Our starting design is an antibody Fv modelled against antibiotic biosynthesis monooxygenase from Desulfovibrio.

Target: MTSHVRVTAVLIALPGKSDAVKAAIETVVPHTRKEEGCIQYDPHRCTTDSNKFLFFEEWVSQDHLDAHLHQPHLLAFREKVSGLLAHAPEVLVWKPL

Starting design: VH: DVQLQESGPGLVKPSQSLSLTCSVTGYSINRYSGWSWIRQFPGNKLEWMGYIIGGGRIEFNPSLKSRFSITRDTSKNQFFLKLNSVTTEDTATYYCTREKKSHEYEFFWGQGTSVTVSS VL: DIQLTQTTSSLSASLGDRVTISCRASQDIQGSVNWYQQKPDGTVKLLIYYGNFLQSGVPSRFTASGSGRDYSLAISNLEQEDIATYFCQQDLFDPETFGGGTKLEIK

Binder residues carry H: or L: for the heavy or light chain, numbered sequentially along each, and unprefixed residues are the target's. The heavy chain sits over Arg33, Lys34 and the loop through Glu35 and Glu36, while the light chain meets the helical surface around His31 and Pro72. All structures and outcomes here are computational estimates, and none has been measured.

We begin with H:p.Arg57Trp/H:p.Arg98Asn. H:Arg57 lies against Arg33 and forms a salt bridge with Asp42, and H:Arg98 forms one with Glu36. The mutant ranks far lower and cannot be placed reliably. Losing these charge pairs may be why.

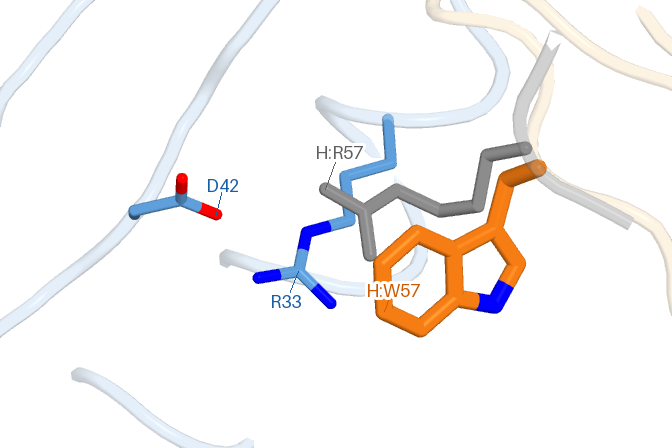
H:p.Arg57Trp near Arg33 and Asp42, with the old side chain gray, the new one orange and target residues blue. Only one of the repeated predictions is pictured each time, with dashes for its possible hydrogen bonds; only those that persist from model to model count as bonds in the text.

In H:p.Ser33Ile/H:p.Tyr51Leu, the serine grazes Glu36 and the tyrosine rests on Lys34. The pair is predicted to be very damaging, leaving no dependable pose. Perhaps isoleucine crowds the loop, or Lys34 misses the ring.

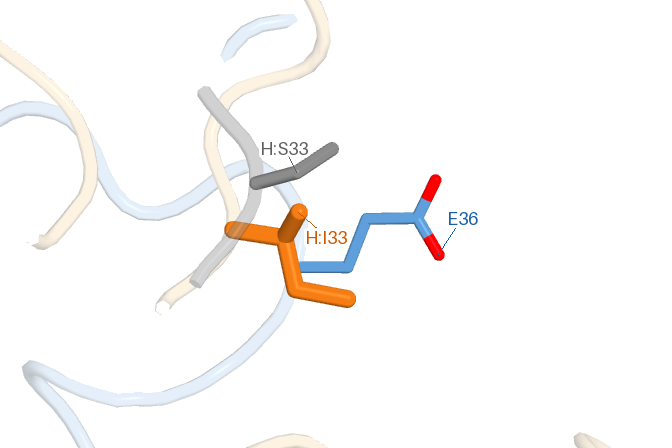
H:p.Ser33Ile beside Glu36.

H:p.Ser33Lys/H:p.Tyr105His replaces that serine again, plus a tyrosine skimming His31, Gln71 and His73. It ranks far lower, its placement uncertain. A lysine near Glu36 sounds attractive, but H:33 may lack room.

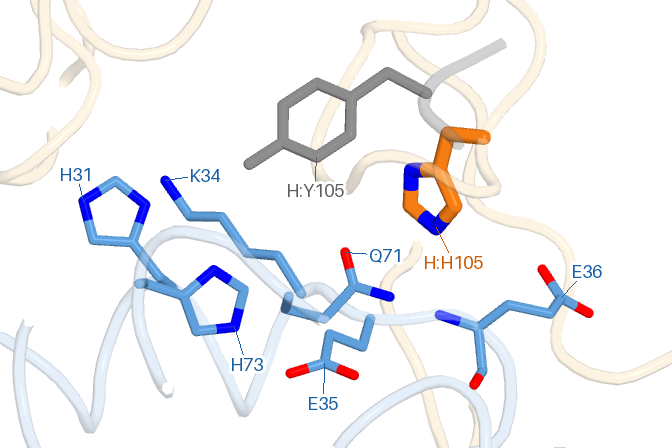
H:p.Tyr105His near His31, Glu36, Gln71 and His73.

Next is H:p.Tyr27Arg/H:p.Tyr32Thr/H:p.Ser33Asn/H:p.Ser102Asp. Besides the serine at Glu36, it alters hydrogen-bond partners of Glu36 (H:Tyr27), Gly37 (H:Tyr32) and Gln71 (H:Ser102). The predicted damage is severe, and no clear pose emerges to single out a cause.

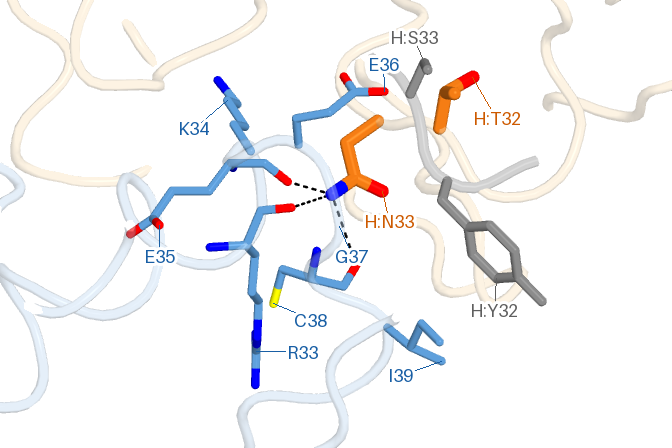
H:p.Ser33Asn/H:p.Tyr32Thr along Arg33 to Ile39.

Now take H:p.Tyr32Gly/H:p.Ile53Leu. The tyrosine bonds to Gly37 backbone to backbone and covers Ile39 and Val60, while the isoleucine contacts Arg33 and Lys34. This mutant ranks higher and becomes the reference, the design we build on and compare against. H:Gly32 only brushes the loop, H:Leu53 keeps Arg33, and H:Tyr27 loses its bond to Glu36, but H:Ser33 gains a backbone bond with Glu35. Shedding the ring may let the backbones fit together better, though neither substitution is tested alone.

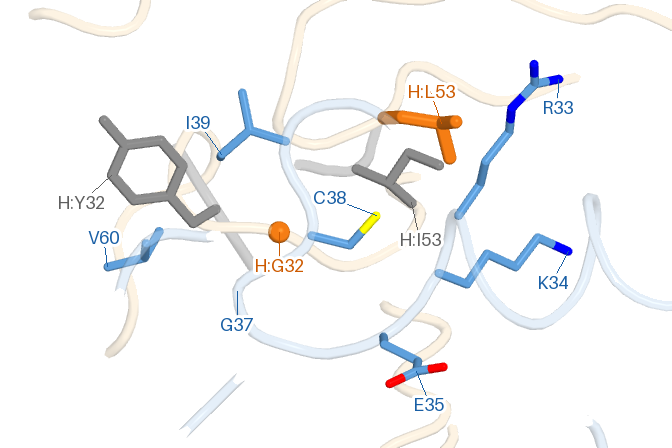
H:p.Tyr32Gly/H:p.Ile53Leu with Arg33, Lys34, Gly37, Ile39 and Val60.

In H:p.Arg31Lys/H:p.Gly55Lys/L:p.Tyr50Phe/L:p.Asp91Asn, the arginine holds Gly37 and Val60, the glycine grazes Ile39, the tyrosine spans His31, Pro72, His73 and Ala76, and the aspartate brushes His31. The result ranks far lower. H:Lys55 reaches Ile39 and L:Asn91 bonds to His31, but H:Lys31 lets go of Gly37 and L:Phe50 keeps only Pro72 and His73. Those losses plausibly outweigh the gains.

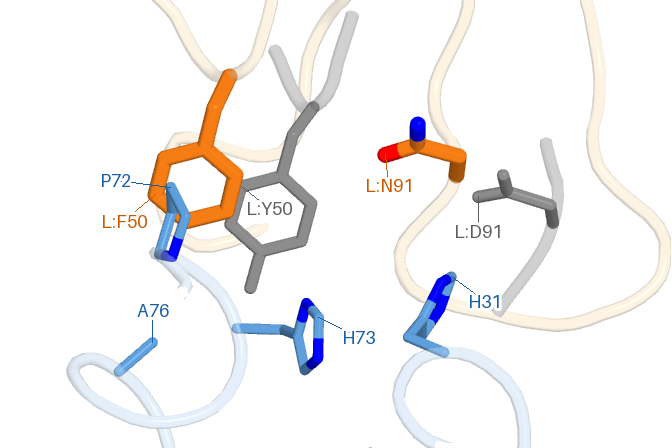
L:p.Tyr50Phe/L:p.Asp91Asn by His31, Pro72, His73 and Ala76.

H:p.Gly55Arg/L:p.Phe53Tyr changes the glycine near Ile39 and a ring resting on Pro72. It is predicted to be highly damaging. The new side chains lie against those same residues, but the backbone bonds from H:Arg31 to Gly37 and H:Ser33 to Glu35 vanish, suggesting a shifted loop.

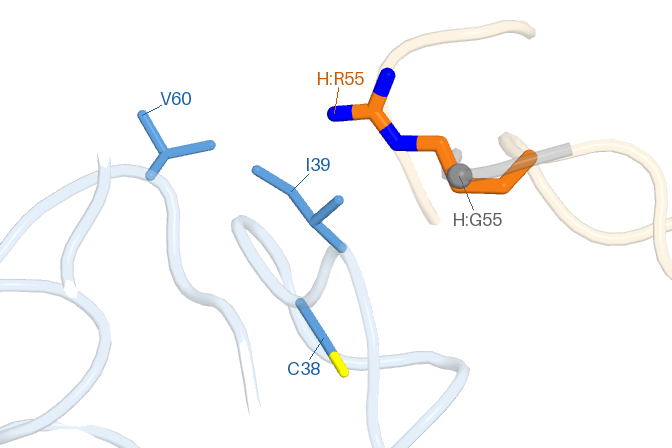
H:p.Gly55Arg near Cys38, Ile39 and Val60.

With H:p.Gly34Asp/H:p.Arg57Gly/H:p.Glu99Asp/L:p.Glu96Ser, we replace a glycine grazing Lys34, the arginine against Arg33, and both glutamates salt-bridged to Lys34. The mutant ranks far lower and finds no convincing pose. Aspartates keep negative charge nearby but may lack the reach or geometry Lys34 needs.

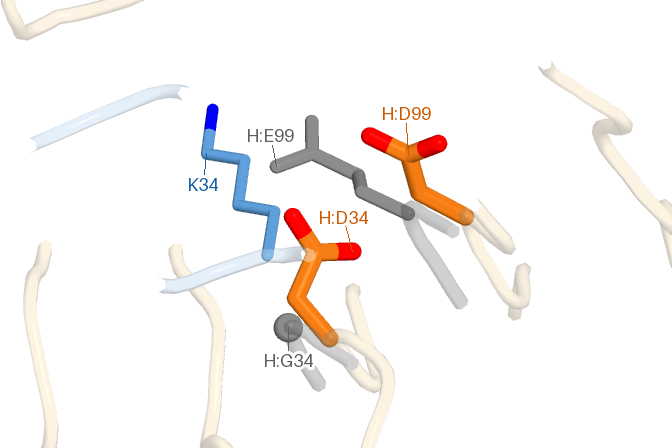
H:p.Gly34Asp/H:p.Glu99Asp around Lys34.

Consider H:p.Tyr27Ile/H:p.Ser33Asp/L:p.Ser32Arg/L:p.Tyr50Arg. The heavy-chain residues meet Glu36 and Glu35, L:Ser32 hydrogen-bonds to His31, and L:Tyr50 covers the neighbouring helical patch. Heavy damage is predicted, with no trustworthy placement. Aspartate may be repelled by the acidic loop, and arginines may fit poorly against the histidines.

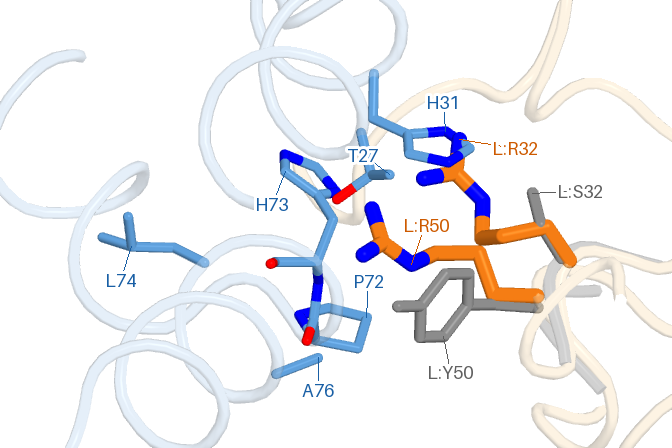
L:p.Tyr50Arg/L:p.Ser32Arg laid onto the reference pose, near His31, Pro72 and His73.

In H:p.Gly32Phe/H:p.Leu53Ile/H:p.Lys100Arg/L:p.Phe93Leu, the old residues respectively skim the loop, contact Arg33, lean on Glu36 and touch nothing consistently. This ranks far lower. H:Arg100 forms a salt bridge with Glu36 and L:Leu93 finds Thr27, but the backbone bonds to Gly37 and Glu35 go. A ring back at H:32 may push the loops apart.

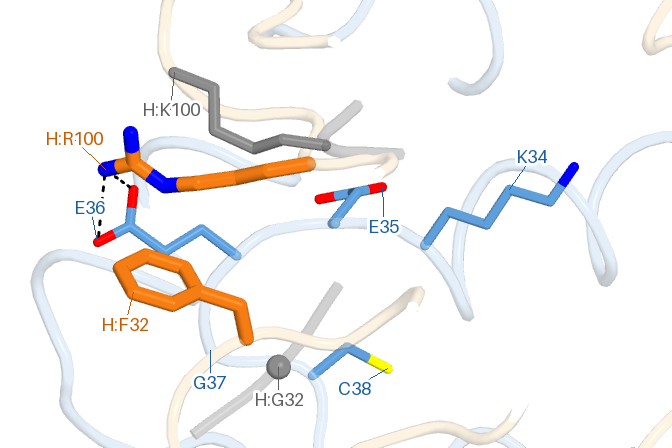
H:p.Gly32Phe/H:p.Lys100Arg along Lys34 to Cys38.

H:p.Tyr51Asp/H:p.Leu53Gln/H:p.Glu99Gln/L:p.Asp91Leu alters the tyrosine and glutamate holding Lys34, the leucine on Arg33 and the aspartate near His31. It too ranks far lower. H:Asp51 takes up a salt bridge to Lys34 as H:Gln99 gives one up, and H:Ser102 and H:His103 lose bonds to Glu36 and Gln71. Lys34 may need a ring along its hydrocarbon stem as well as charge at its tip.

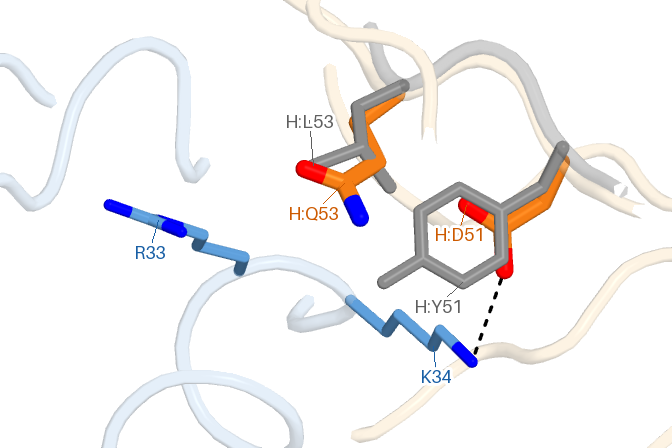
H:p.Leu53Gln/H:p.Tyr51Asp beside Arg33 and Lys34.

Next comes H:p.Arg31Gly/H:p.Lys100Arg/H:p.Ser102Gly/L:p.Gln55Leu. The arginine meets Gly37 and Val60, the lysine and serine meet Glu36, and the glutamine has no lasting contact. The combination is predicted to be damaging. H:Gly31 keeps the Gly37 bond, H:Arg100 pairs with Glu36 and H:Gly102 bonds to Gln71. Lost packing, at Val60 and between H:Tyr105 and His73, may account for the drop.

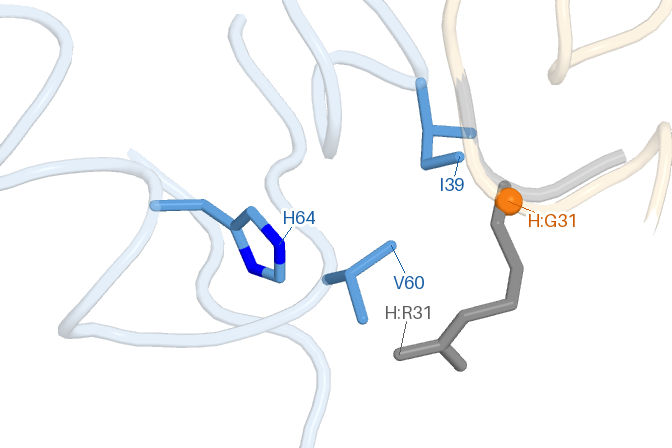
H:p.Arg31Gly near Ile39, Val60 and His64.

In H:p.Lys101Ile/H:p.Ser102Gly, the lysine hydrogen-bonds to His31 and the Lys34 backbone while bringing its charge close to Lys34's; the serine bonds to the Glu36 backbone. The pair is predicted to be advantageous and becomes the reference. H:Ile101 nestles against His31, Lys34 and Glu35, with backbone bonds to Lys34 and Glu36, and H:Gly102 bonds to Gln71. Salt bridges link H:Arg57 to Asp42 and H:Glu59 to Arg33, though H:Ser33 releases Glu35. Trading repulsion for nonpolar contact probably helps, with the glycine's share unknown.

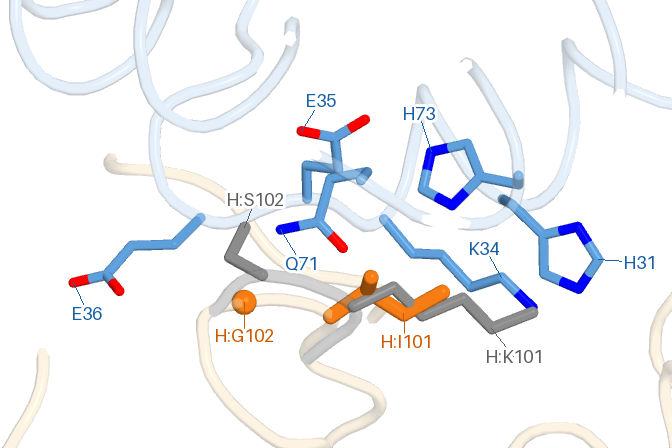
H:p.Lys101Ile/H:p.Ser102Gly among His31, Lys34, Glu35, Glu36 and Gln71.

H:p.Gly54Leu/H:p.Gly55Arg replaces one glycine without a regular partner and another grazing Ile39. The mutant ranks lower. Both side chains now contact Ile39, and the arginine pairs with Glu58, so the contacts do not explain the decline.

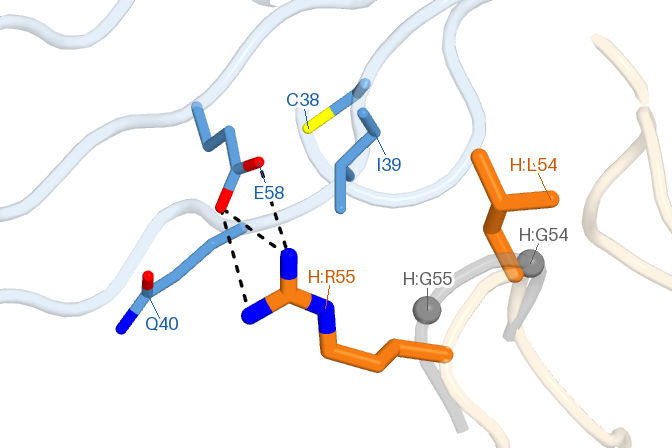
H:p.Gly55Arg/H:p.Gly54Leu near Ile39 and Glu58.

Now H:p.Gly34Val/H:p.Gly55Arg/H:p.Lys100Arg/L:p.Gln30Ser. The glycines brush Lys34 and Ile39, the lysine is salt-bridged to Glu36, and the glutamine hydrogen-bonds to Lys80. It ranks higher, giving us a new reference. H:Val34 presses on Lys34, H:Arg55 on Ile39 and L:Ser30 on Thr27, while H:Arg100 keeps the bridge. H:His103 gains Asp63 and Ala67, as H:Leu53 and H:Arg57 loosen from Arg33 and the Asp42 bridge goes. Closer packing around Lys34 may contribute, but no substitution is isolated, and both arginines also appeared in lower-ranking mutants.

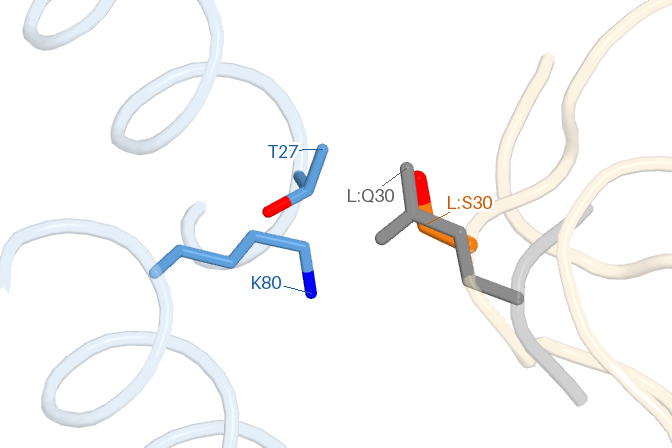
L:p.Gln30Ser near Thr27 and Lys80.

H:p.Val34Thr/H:p.Arg100Ala/H:p.Ile101Thr/L:p.Tyr49Asp changes both branched residues on Lys34, the arginine paired with Glu36 and a framework tyrosine skimming Pro72. The prediction is strongly damaging, and the pose is unresolved. More polar surroundings for Lys34's stem and the missing salt bridge are plausible causes.

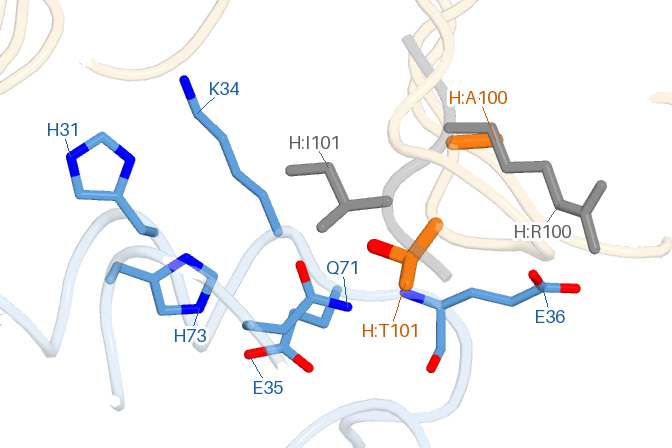
H:p.Ile101Thr/H:p.Arg100Ala laid onto the reference pose, near Lys34, Glu35 and Glu36.

In H:p.Ile101Tyr/H:p.His103Asn, the isoleucine lies on Lys34 and Glu35, and the histidine bonds to Asp63 and touches Ala67. This mutant ranks lower. H:Tyr101 preserves those contacts and adds His31 and His73, whereas H:Asn103 merely grazes Ala67. Losing Asp63 seems the likelier cost.

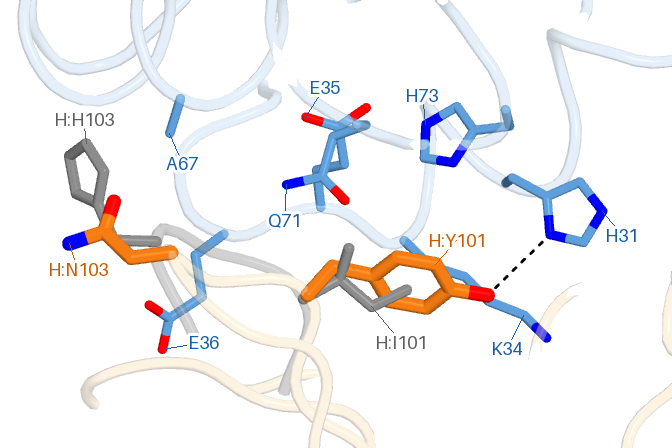
H:p.Ile101Tyr/H:p.His103Asn with His31, Lys34, Glu35, Ala67 and His73.

H:p.Arg57Tyr/L:p.Asp91Phe replaces an arginine close to the like-charged Arg33 and an aspartate brushing His31 and Lys34. It is predicted to be very damaging. H:Tyr57 finds no stable partner. L:Phe91 engages His31, but L:Ser32 and L:Tyr50 lose that residue and L:Ser30 loses Thr27, as though the new ring displaces its neighbours.

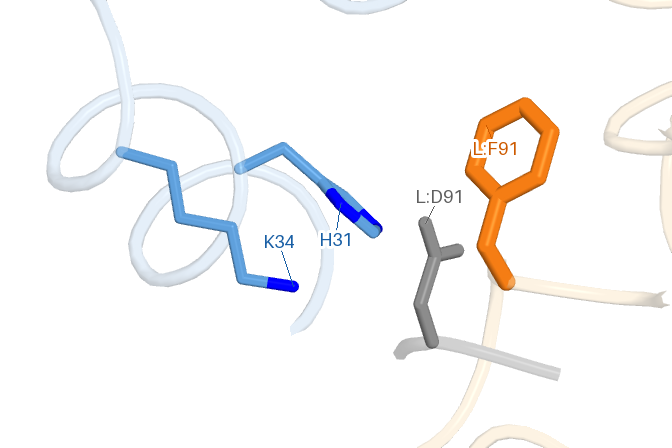
L:p.Asp91Phe beside His31 and Lys34.

The best design overall is therefore H:p.Tyr32Gly/H:p.Gly34Val/H:p.Ile53Leu/H:p.Gly55Arg/H:p.Lys100Arg/H:p.Lys101Ile/H:p.Ser102Gly/L:p.Gln30Ser. It ranks far higher than the start, with a confidently predicted interface.

Final design: VH: DVQLQESGPGLVKPSQSLSLTCSVTGYSINRGSVWSWIRQFPGNKLEWMGYILGRGRIEFNPSLKSRFSITRDTSKNQFFLKLNSVTTEDTATYYCTRERIGHEYEFFWGQGTSVTVSS VL: DIQLTQTTSSLSASLGDRVTISCRASQDISGSVNWYQQKPDGTVKLLIYYGNFLQSGVPSRFTASGSGRDYSLAISNLEQEDIATYFCQQDLFDPETFGGGTKLEIK

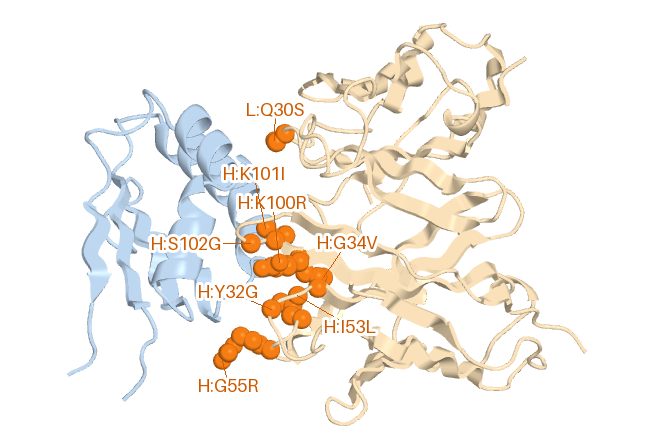
The whole final complex, target pale blue and binder pale orange, with side chains that differ from the start as orange spheres.

So what does this target want? The predictions favor surrounding Lys34 with nonpolar or aromatic side chains at H:34, H:51 and H:101, and meeting its charge with glutamate at L:96. They favor a positive residue at H:100 for Glu36, backbone bonds from H:101 to Glu36 and H:102 to Gln71, and histidine at H:103 for Asp63. The arm of H:Arg55 covers Ile39. On the helices, the preferred arrangement has serine at L:32 bonding to His31, rings at L:50 and L:53 over Pro72, and L:Ser30 and L:Leu92 against Thr27.

Since substitutions always come in groups, the warnings are tentative. The predictions disfavor bulk at H:32, H:33 and L:91, a lysine at H:101 beside Lys34, and stripping the charged partners from Lys34 or Glu36. Every mutant replacing H:Arg57 also ranks far lower, despite its nearness to Arg33. Above all, avoid adding a contact at the expense of the close fit along Lys34 to Gly37 or around His31.